# Mutating a nanobody against riboflavin kinase

The target was riboflavin kinase from Gemmatimonadota, possibly a single domain of it.

Target sequence: MTAMLPQEFRGKVVSGDGRGRQIGFPTANIDVADQQLSAIKCGVYDARVSRLGEEFVAIANLGRRPTFDGEQLRLEVHLLDFSCDLYGAEVDVLLLSHLRDEQAFEAVDALSTQIRADIVEVRKRQTIEGGGQSQ

Starting nanobody, numbered sequentially along its chain: QVQLVESGGGLVRPGGSLRLSCAASGSISRFLLMGWYRQAPGKQRELVARILSFGSTSYADSVKGRFTISRDNAKNAVYLQMNSLKPEDTAVYYCNARDRRSFSVQYWGQGTQVTVSS

Folding the sequences together gives this model.
Amino acid sequence: MTAMLPQEFRGKVVSGDGRGRQIGFPTANIDVADQQLSAIKCGVYDARVSRLGEEFVAIANLGRRPTFDGEQLRLEVHLLDFSCDLYGAEVDVLLLSHLRDEQAFEAVDALSTQIRADIVEVRKRQTIEGGGQSQ
Amino acid sequence: QVQLVESGGGLVRPGGSLRLSCAASGSISRFLLMGWYRQAPGKQRELVARILSFGSTSYADSVKGRFTISRDNAKNAVYLQMNSLKPEDTAVYYCNARDRRSFSVQYWGQGTQVTVSS
């Protein structure tokens, strides 16, 4: 049974593996206890992030990563229109809606293309210009 | 400043229907999302249905297929159509909205009572 969105989490930005930065989409890993995340289906989400009163449109990825003793849930966010290092900051993350399931990509080009499509969709979902109409 | 006013609650027999309305004092385009919560005596308030600004809807499992949330931007209103009502749907229903600029800022209505009873 999957928890109903929206869901809000608070956590500290911690170091990740840097994969997003390498392909031009820096991500922040958010330290949130597994039990808070376990009711949420893994996948890519439309999100908002708040830090010190500033709000950002974001893409969130909830996925499982191998550990020594099994797997750990990881919450990663990419902030749109933001490039500063957030390491160590406390942030609030609001998950709004599911965009897609996680996918494995054989090439960086395919991954970059998908992330650009995700950004377009998130901007569409969170904008009120002519987009206040249903699609 | 922002006011949400619910209406449409009442007493209804099991199997009946009610339509709740939530009127906002300003444009609902200022909200990131709107939704309906309910609270039965002695229980915690729970999210029943929500609608995002782009039209996506979501429902608690206990009401899926029976309740429908909808929005009318021209009237600055959100509705909850409740069909096939059961005694366990008895609660005070609250309209809620989250501010688009700051999602931690929430607005609540005063609530409307729904009672499903013989």

All structures and binding effects here were computed from modelled interfaces rather than measured.

## CDR2 and the CDR3 phenylalanine

The first mutant of the binder was Tyr59Lys + Phe103Leu. Tyr59 in CDR2 grazed target Met4. Phe103 in CDR3 lay against target Glu8, Arg48, Val49, Ser50, Glu55, Asp92 and Leu94, and made a backbone hydrogen bond to Glu55. In the model, the pair left the binder much worse at binding, so the starting design remained the incumbent. No reliable pose emerged, and the loss could not be assigned to either mutation.

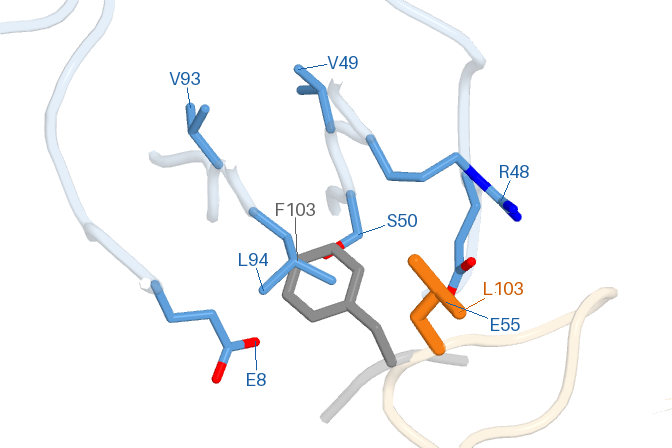
Phe103Leu near target Glu8, Arg48, Glu55 and Leu94, with the old side chain gray, the new one orange and target residues blue. Here and below, any dashes link polar atoms that lie close in one sampled model; the description keeps to bonds found in a majority of the models.

Ser53Gly removed a CDR2 side chain that only brushed target Arg125 and Gly132. The predicted effect on binding was strongly unfavorable, and the model could not place the binder with confidence. Such light contacts hardly explain the loss; glycine may have made the loop too flexible.

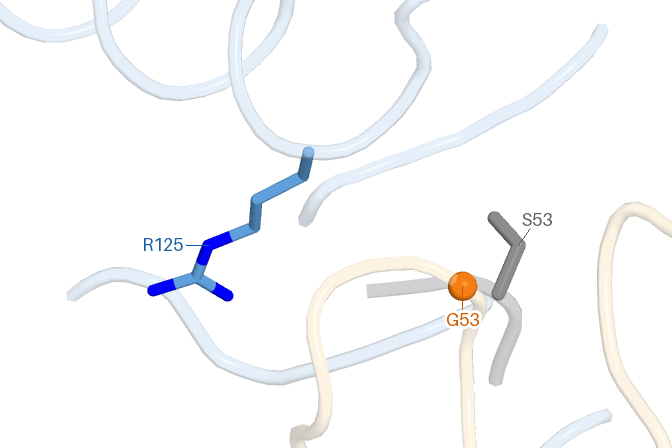
Ser53Gly beside target Arg125.

Ser53Asn + Tyr59Pro changed both of these lightly touching CDR2 residues, near target Arg125 and Met4 respectively. The mutant looked like a large step backward in predicted binding, with no dependable pose. Asparagine might have crowded the loop, or proline might have disrupted backbone hydrogen bonding.

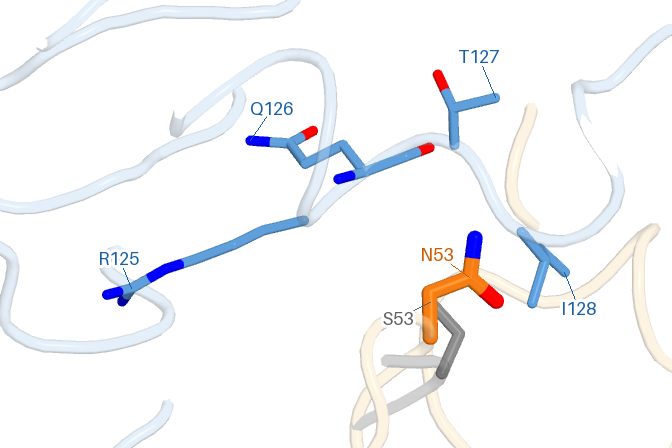
Ser53Asn beside target Arg125, Gln126, Thr127 and Ile128.

Ser29Arg + Ser53Lys added positive charges at Ser29 in CDR1, which had no stable target contact, and at Ser53. The modelled interface bound far worse, and its geometry was uncertain. Lysine near target Arg125 could have been repelled, although the glycine and asparagine mutants suggested a broader need for serine here.

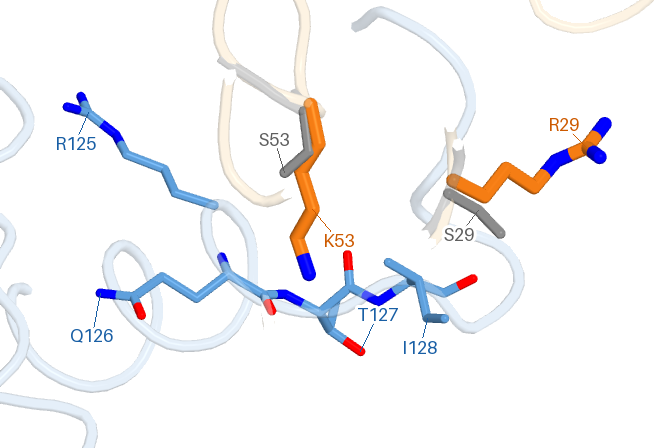
Ser53Lys + Ser29Arg, overlaid on the incumbent's pose, with target Arg125 through Ile128.

## The surface around target Leu96

Leu52Phe + Ser58Thr enlarged two CDR2 residues: Leu52 rested on target Leu96, and Ser58 on target Met4. The mutations appeared to leave the modelled binder much poorer at binding. No trustworthy pose was found, and either the ring or the extra methyl group may have lacked room.

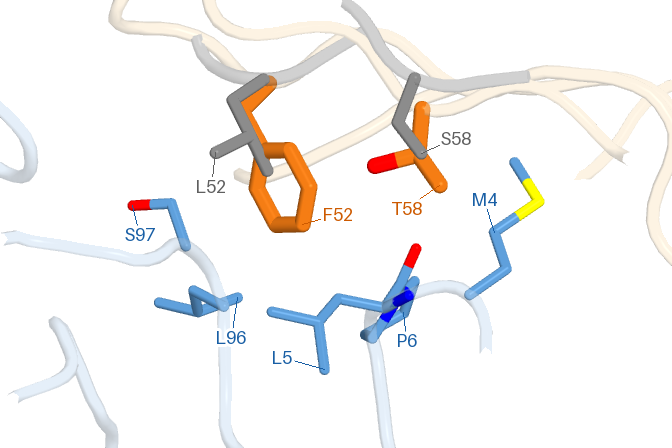
Leu52Phe + Ser58Thr, overlaid on the incumbent's pose, with target Met4, Pro6 and Leu96.

Leu32Val shortened a CDR1 side chain that also lay on target Leu96. Its computed effect was highly unfavorable for binding, and the pose became unreliable. Valine is hydrophobic too, so the position probably required leucine's reach or shape.

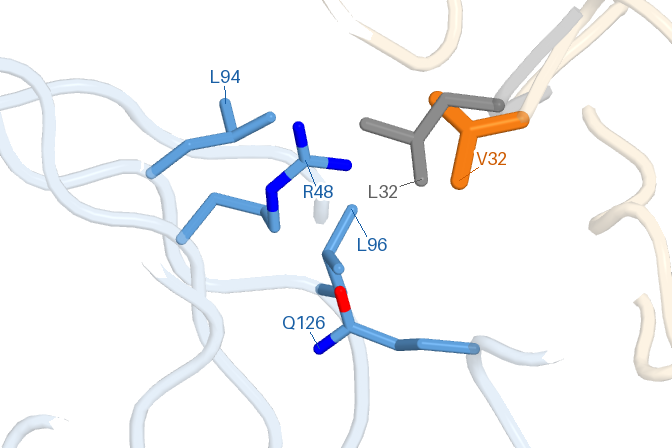
Leu32Val, overlaid on the incumbent's pose, with target Arg48, Leu94, Leu96 and Gln126.

## The target's strands and the CDR1 and CDR3 loops

In Phe54Trp + Arg98Asn + Phe103Tyr, the CDR2 residue Phe54 had leaned on target Arg125. Arg98 in CDR3 had formed a salt bridge with target Glu8 and touched Leu94, while Phe103 had covered the patch around target Arg48 and Glu55. The prediction was a major setback, without a credible pose. Asparagine could not keep the salt bridge, but either enlarged ring might also have contributed.

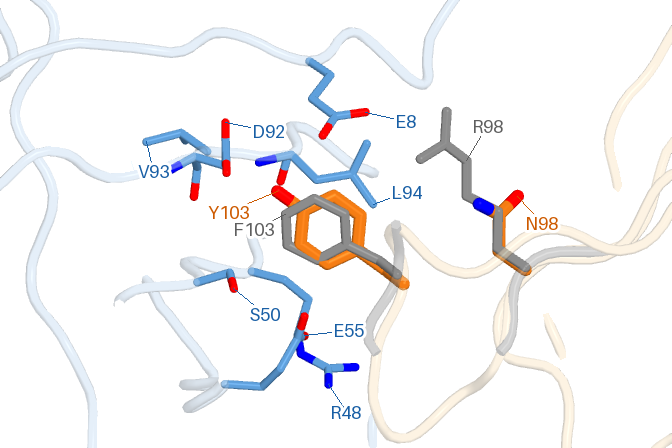
Phe103Tyr + Arg98Asn, overlaid on the incumbent's pose, with target Glu8, Arg48, Glu55 and Leu94.

Phe103Asn alone replaced the ring on that patch with a polar amide. The interface was predicted to bind far worse, and no placement was convincing. The amide may have been partly buried without suitable hydrogen-bonding partners.

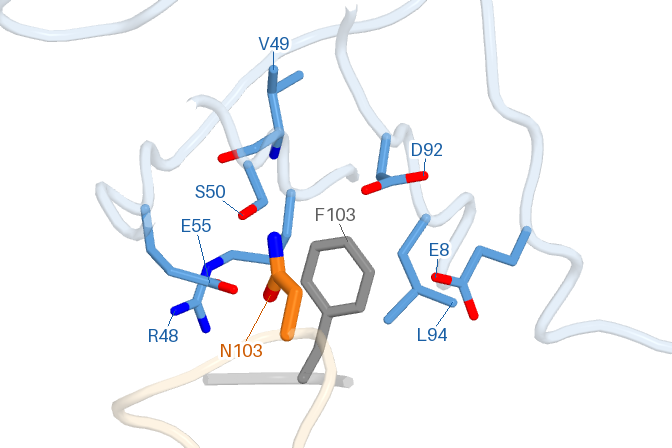
Phe103Asn, overlaid on the incumbent's pose, with target Glu8, Arg48, Glu55 and Leu94.

Ser29Arg + Leu32Pro altered CDR1 at the noncontacting serine and at the leucine on target Leu96. In the model, the binder became much worse at binding and had no settled pose. Losing leucine's reach would fit the valine result, though proline's rigidity or the added arginine could also have mattered.

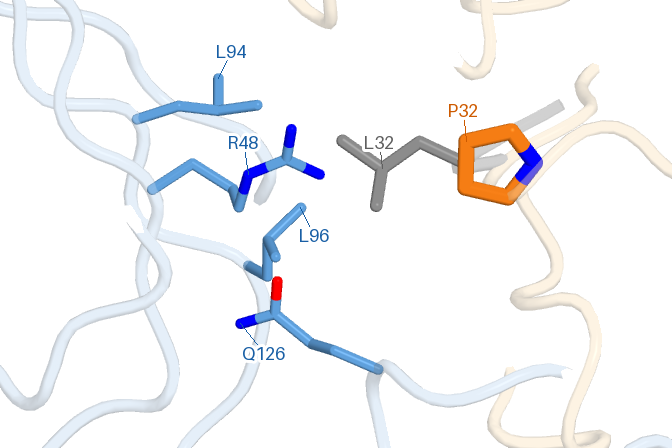
Leu32Pro, overlaid on the incumbent's pose, with target Arg48, Leu94, Leu96 and Gln126.

## Target Leu5 and the helix around Arg125

Arg50Lys + Arg100Lys preserved two positive charges. Arg50 in CDR2 hydrogen-bonded to the backbone of target Leu5 and Leu96 and lay against Pro6. Arg100 in CDR3 bonded through its own backbone to target Arg48 and also to the backbone of target Gln126. The predicted effect was severely unfavorable, with no reliable pose. Charge alone was apparently insufficient at one or both sites.

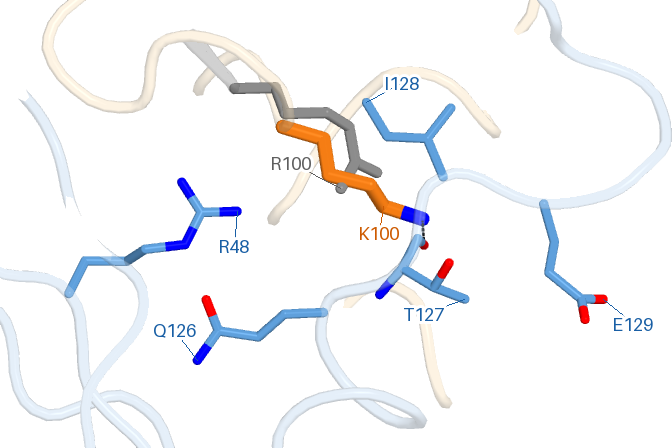
Arg100Lys near target Arg48, Gln126, Thr127 and Ile128.

Phe54Lys + Ser58Asp put charges on the residues touching target Arg125 and Met4. This looked like a long step backward in computed binding, and the complex could not be modelled confidently. Lysine might have repelled the arginine, while aspartate would be a poor partner for nonpolar methionine.

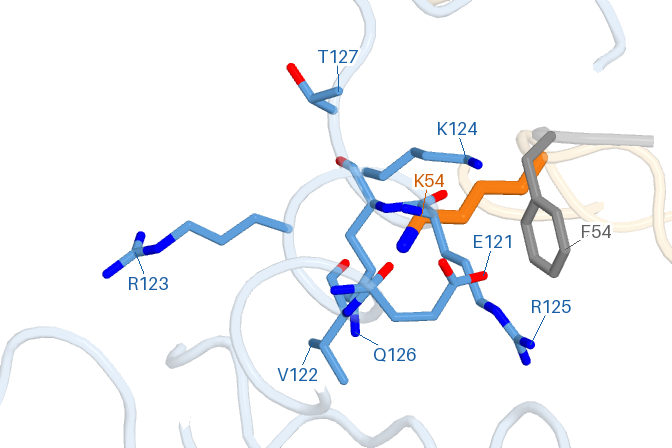
Phe54Lys, overlaid on the incumbent's pose, with target Lys124, Arg125 and Gln126.

## CDR3 beside target Glu55

Phe103Ala cut the ring spanning target Glu8, Arg48, Glu55 and their neighbors down to a methyl group. The modelled interface bound better, and this mutant became the incumbent. Ala103 kept the backbone hydrogen bond to target Glu55 but otherwise rested only on Arg48; binder Leu52 also lost its contact with target Leu96. The reduced contacts did not explain the gain. Possibly a small side chain let the backbone settle more easily than phenylalanine or asparagine did, which would also fit the leucine and tyrosine mutants.

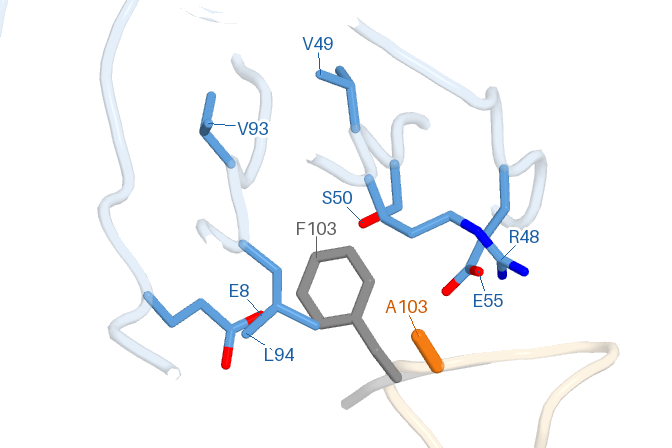
Phe103Ala near target Glu8, Arg48, Glu55 and Leu94.

Ser56Asn + Ser102Arg was built on that design. Ser56 in CDR2 had no lasting target contact, and Ser102 in CDR3 skimmed target Glu55. The predicted effect was favorable for binding, and both mutations were carried forward. Asn56 lightly touched target Ser97, while Arg102 brushed target Arg48, Gly53 and Glu55. Attraction to the glutamate may have helped, but no salt bridge appeared, and neither mutation was tested alone.

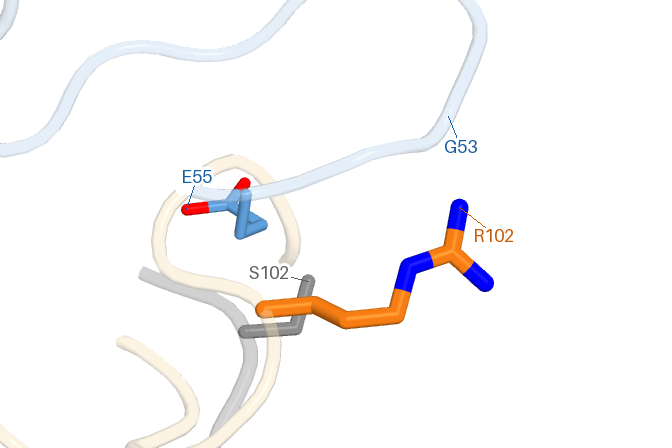
Ser102Arg beside target Gly53 and Glu55.

## Target Pro6, Glu8 and the helix

Phe31Leu + Leu33Glu + Arg98Asn changed CDR1 and CDR3. Phe31 made no consistent target contact, Leu33 sat on target Pro6, and Arg98 paired with target Glu8 and touched Leu94. The prediction was a large step backward from the incumbent, which was retained. No dependable pose remained. Plausibly, placing a negative charge on a nonpolar contact while removing Glu8's positive partner was costly, though the effects were not separated.

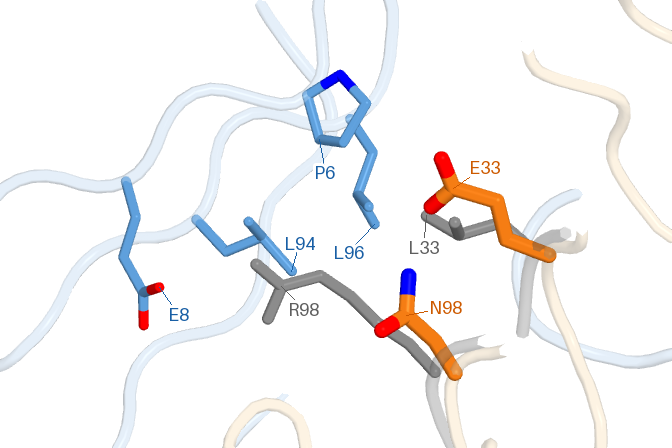
Leu33Glu + Arg98Asn, overlaid on the incumbent's pose, with target Pro6, Glu8, Leu94 and Leu96.

Arg50Pro + Phe54Ala + Arg100Phe involved all of the old Arg50 contacts with target Leu5, Pro6 and Leu96, and the Phe54 contact with target Arg125. Arg100, besides its hydrogen bonds to target Arg48 and Gln126, by now lay against Thr127 and Ile128. The interface was computed to bind better, making this the new incumbent.

The pose shifted. Pro50 only grazed target Met4, Leu5 and Pro6, while Ala54 still met Arg125. Phe100 retained the backbone bond to target Arg48 and lay against Gln126 and Ile128. Elsewhere, binder Arg30 reached target Ile128, Leu52 regained Leu96, and Ser53 hydrogen-bonded to the backbone of Thr127, although Ala103 lost its packing on Arg48. Smaller side chains at 50 and 54 may have allowed a closer fit, with the new ring supplying nonpolar surface that lysine could not. No single mutation could be credited.

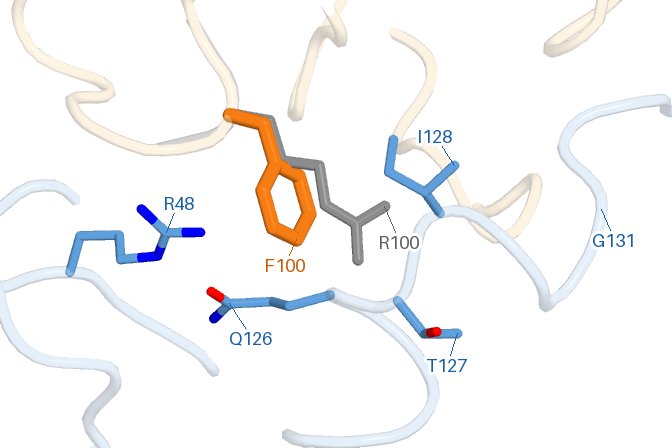
Arg100Phe near target Arg48, Gln126, Thr127 and Ile128.

## What the target favors

The best design carried Arg50Pro + Phe54Ala + Ser56Asn + Arg100Phe + Ser102Arg + Phe103Ala. It had a confidently modelled interface and was predicted to bind far better than the start.

Final sequence: QVQLVESGGGLVRPGGSLRLSCAASGSISRFLLMGWYRQAPGKQRELVAPILSAGNTSYADSVKGRFTISRDNAKNAVYLQMNSLKPEDTAVYYCNARDFRRASVQYWGQGTQVTVSS

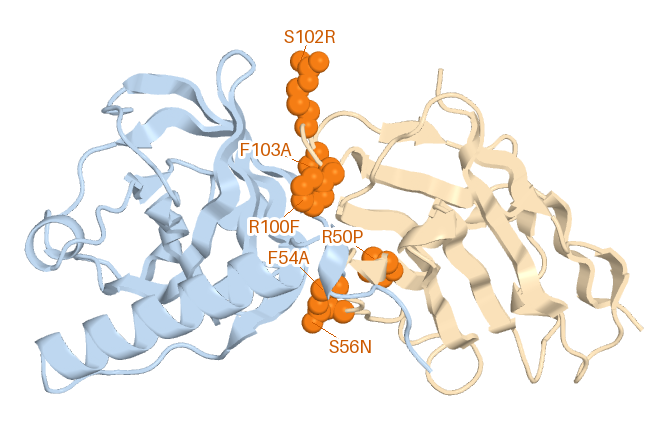
The final complex, with the target pale blue, the binder pale orange and side chains differing from the start as orange spheres.

The predictions favored a nonpolar center, with binder Leu32 and Leu52 on target Leu96, Leu33 on Pro6 and Leu47 on Met4. Beside it, positively charged Arg98 paired with target Glu8, and the backbones of binder residues 100 and 103 bonded to target Arg48 and Glu55. Along the target's helix, they favored serine at binder position 53 and, as a combination, phenylalanine at 100 with small residues at 50 and 54. Asn56 and Arg102 were likewise favored as a pair, and alanine was preferred at 103 despite touching less.

The clearest changes to avoid were valine at 32, glycine at 53 and asparagine at 103. Evidence from combined mutations also argued, less firmly, against removing Arg98, placing acids on the nonpolar contacts, or putting lysine beside target Arg125.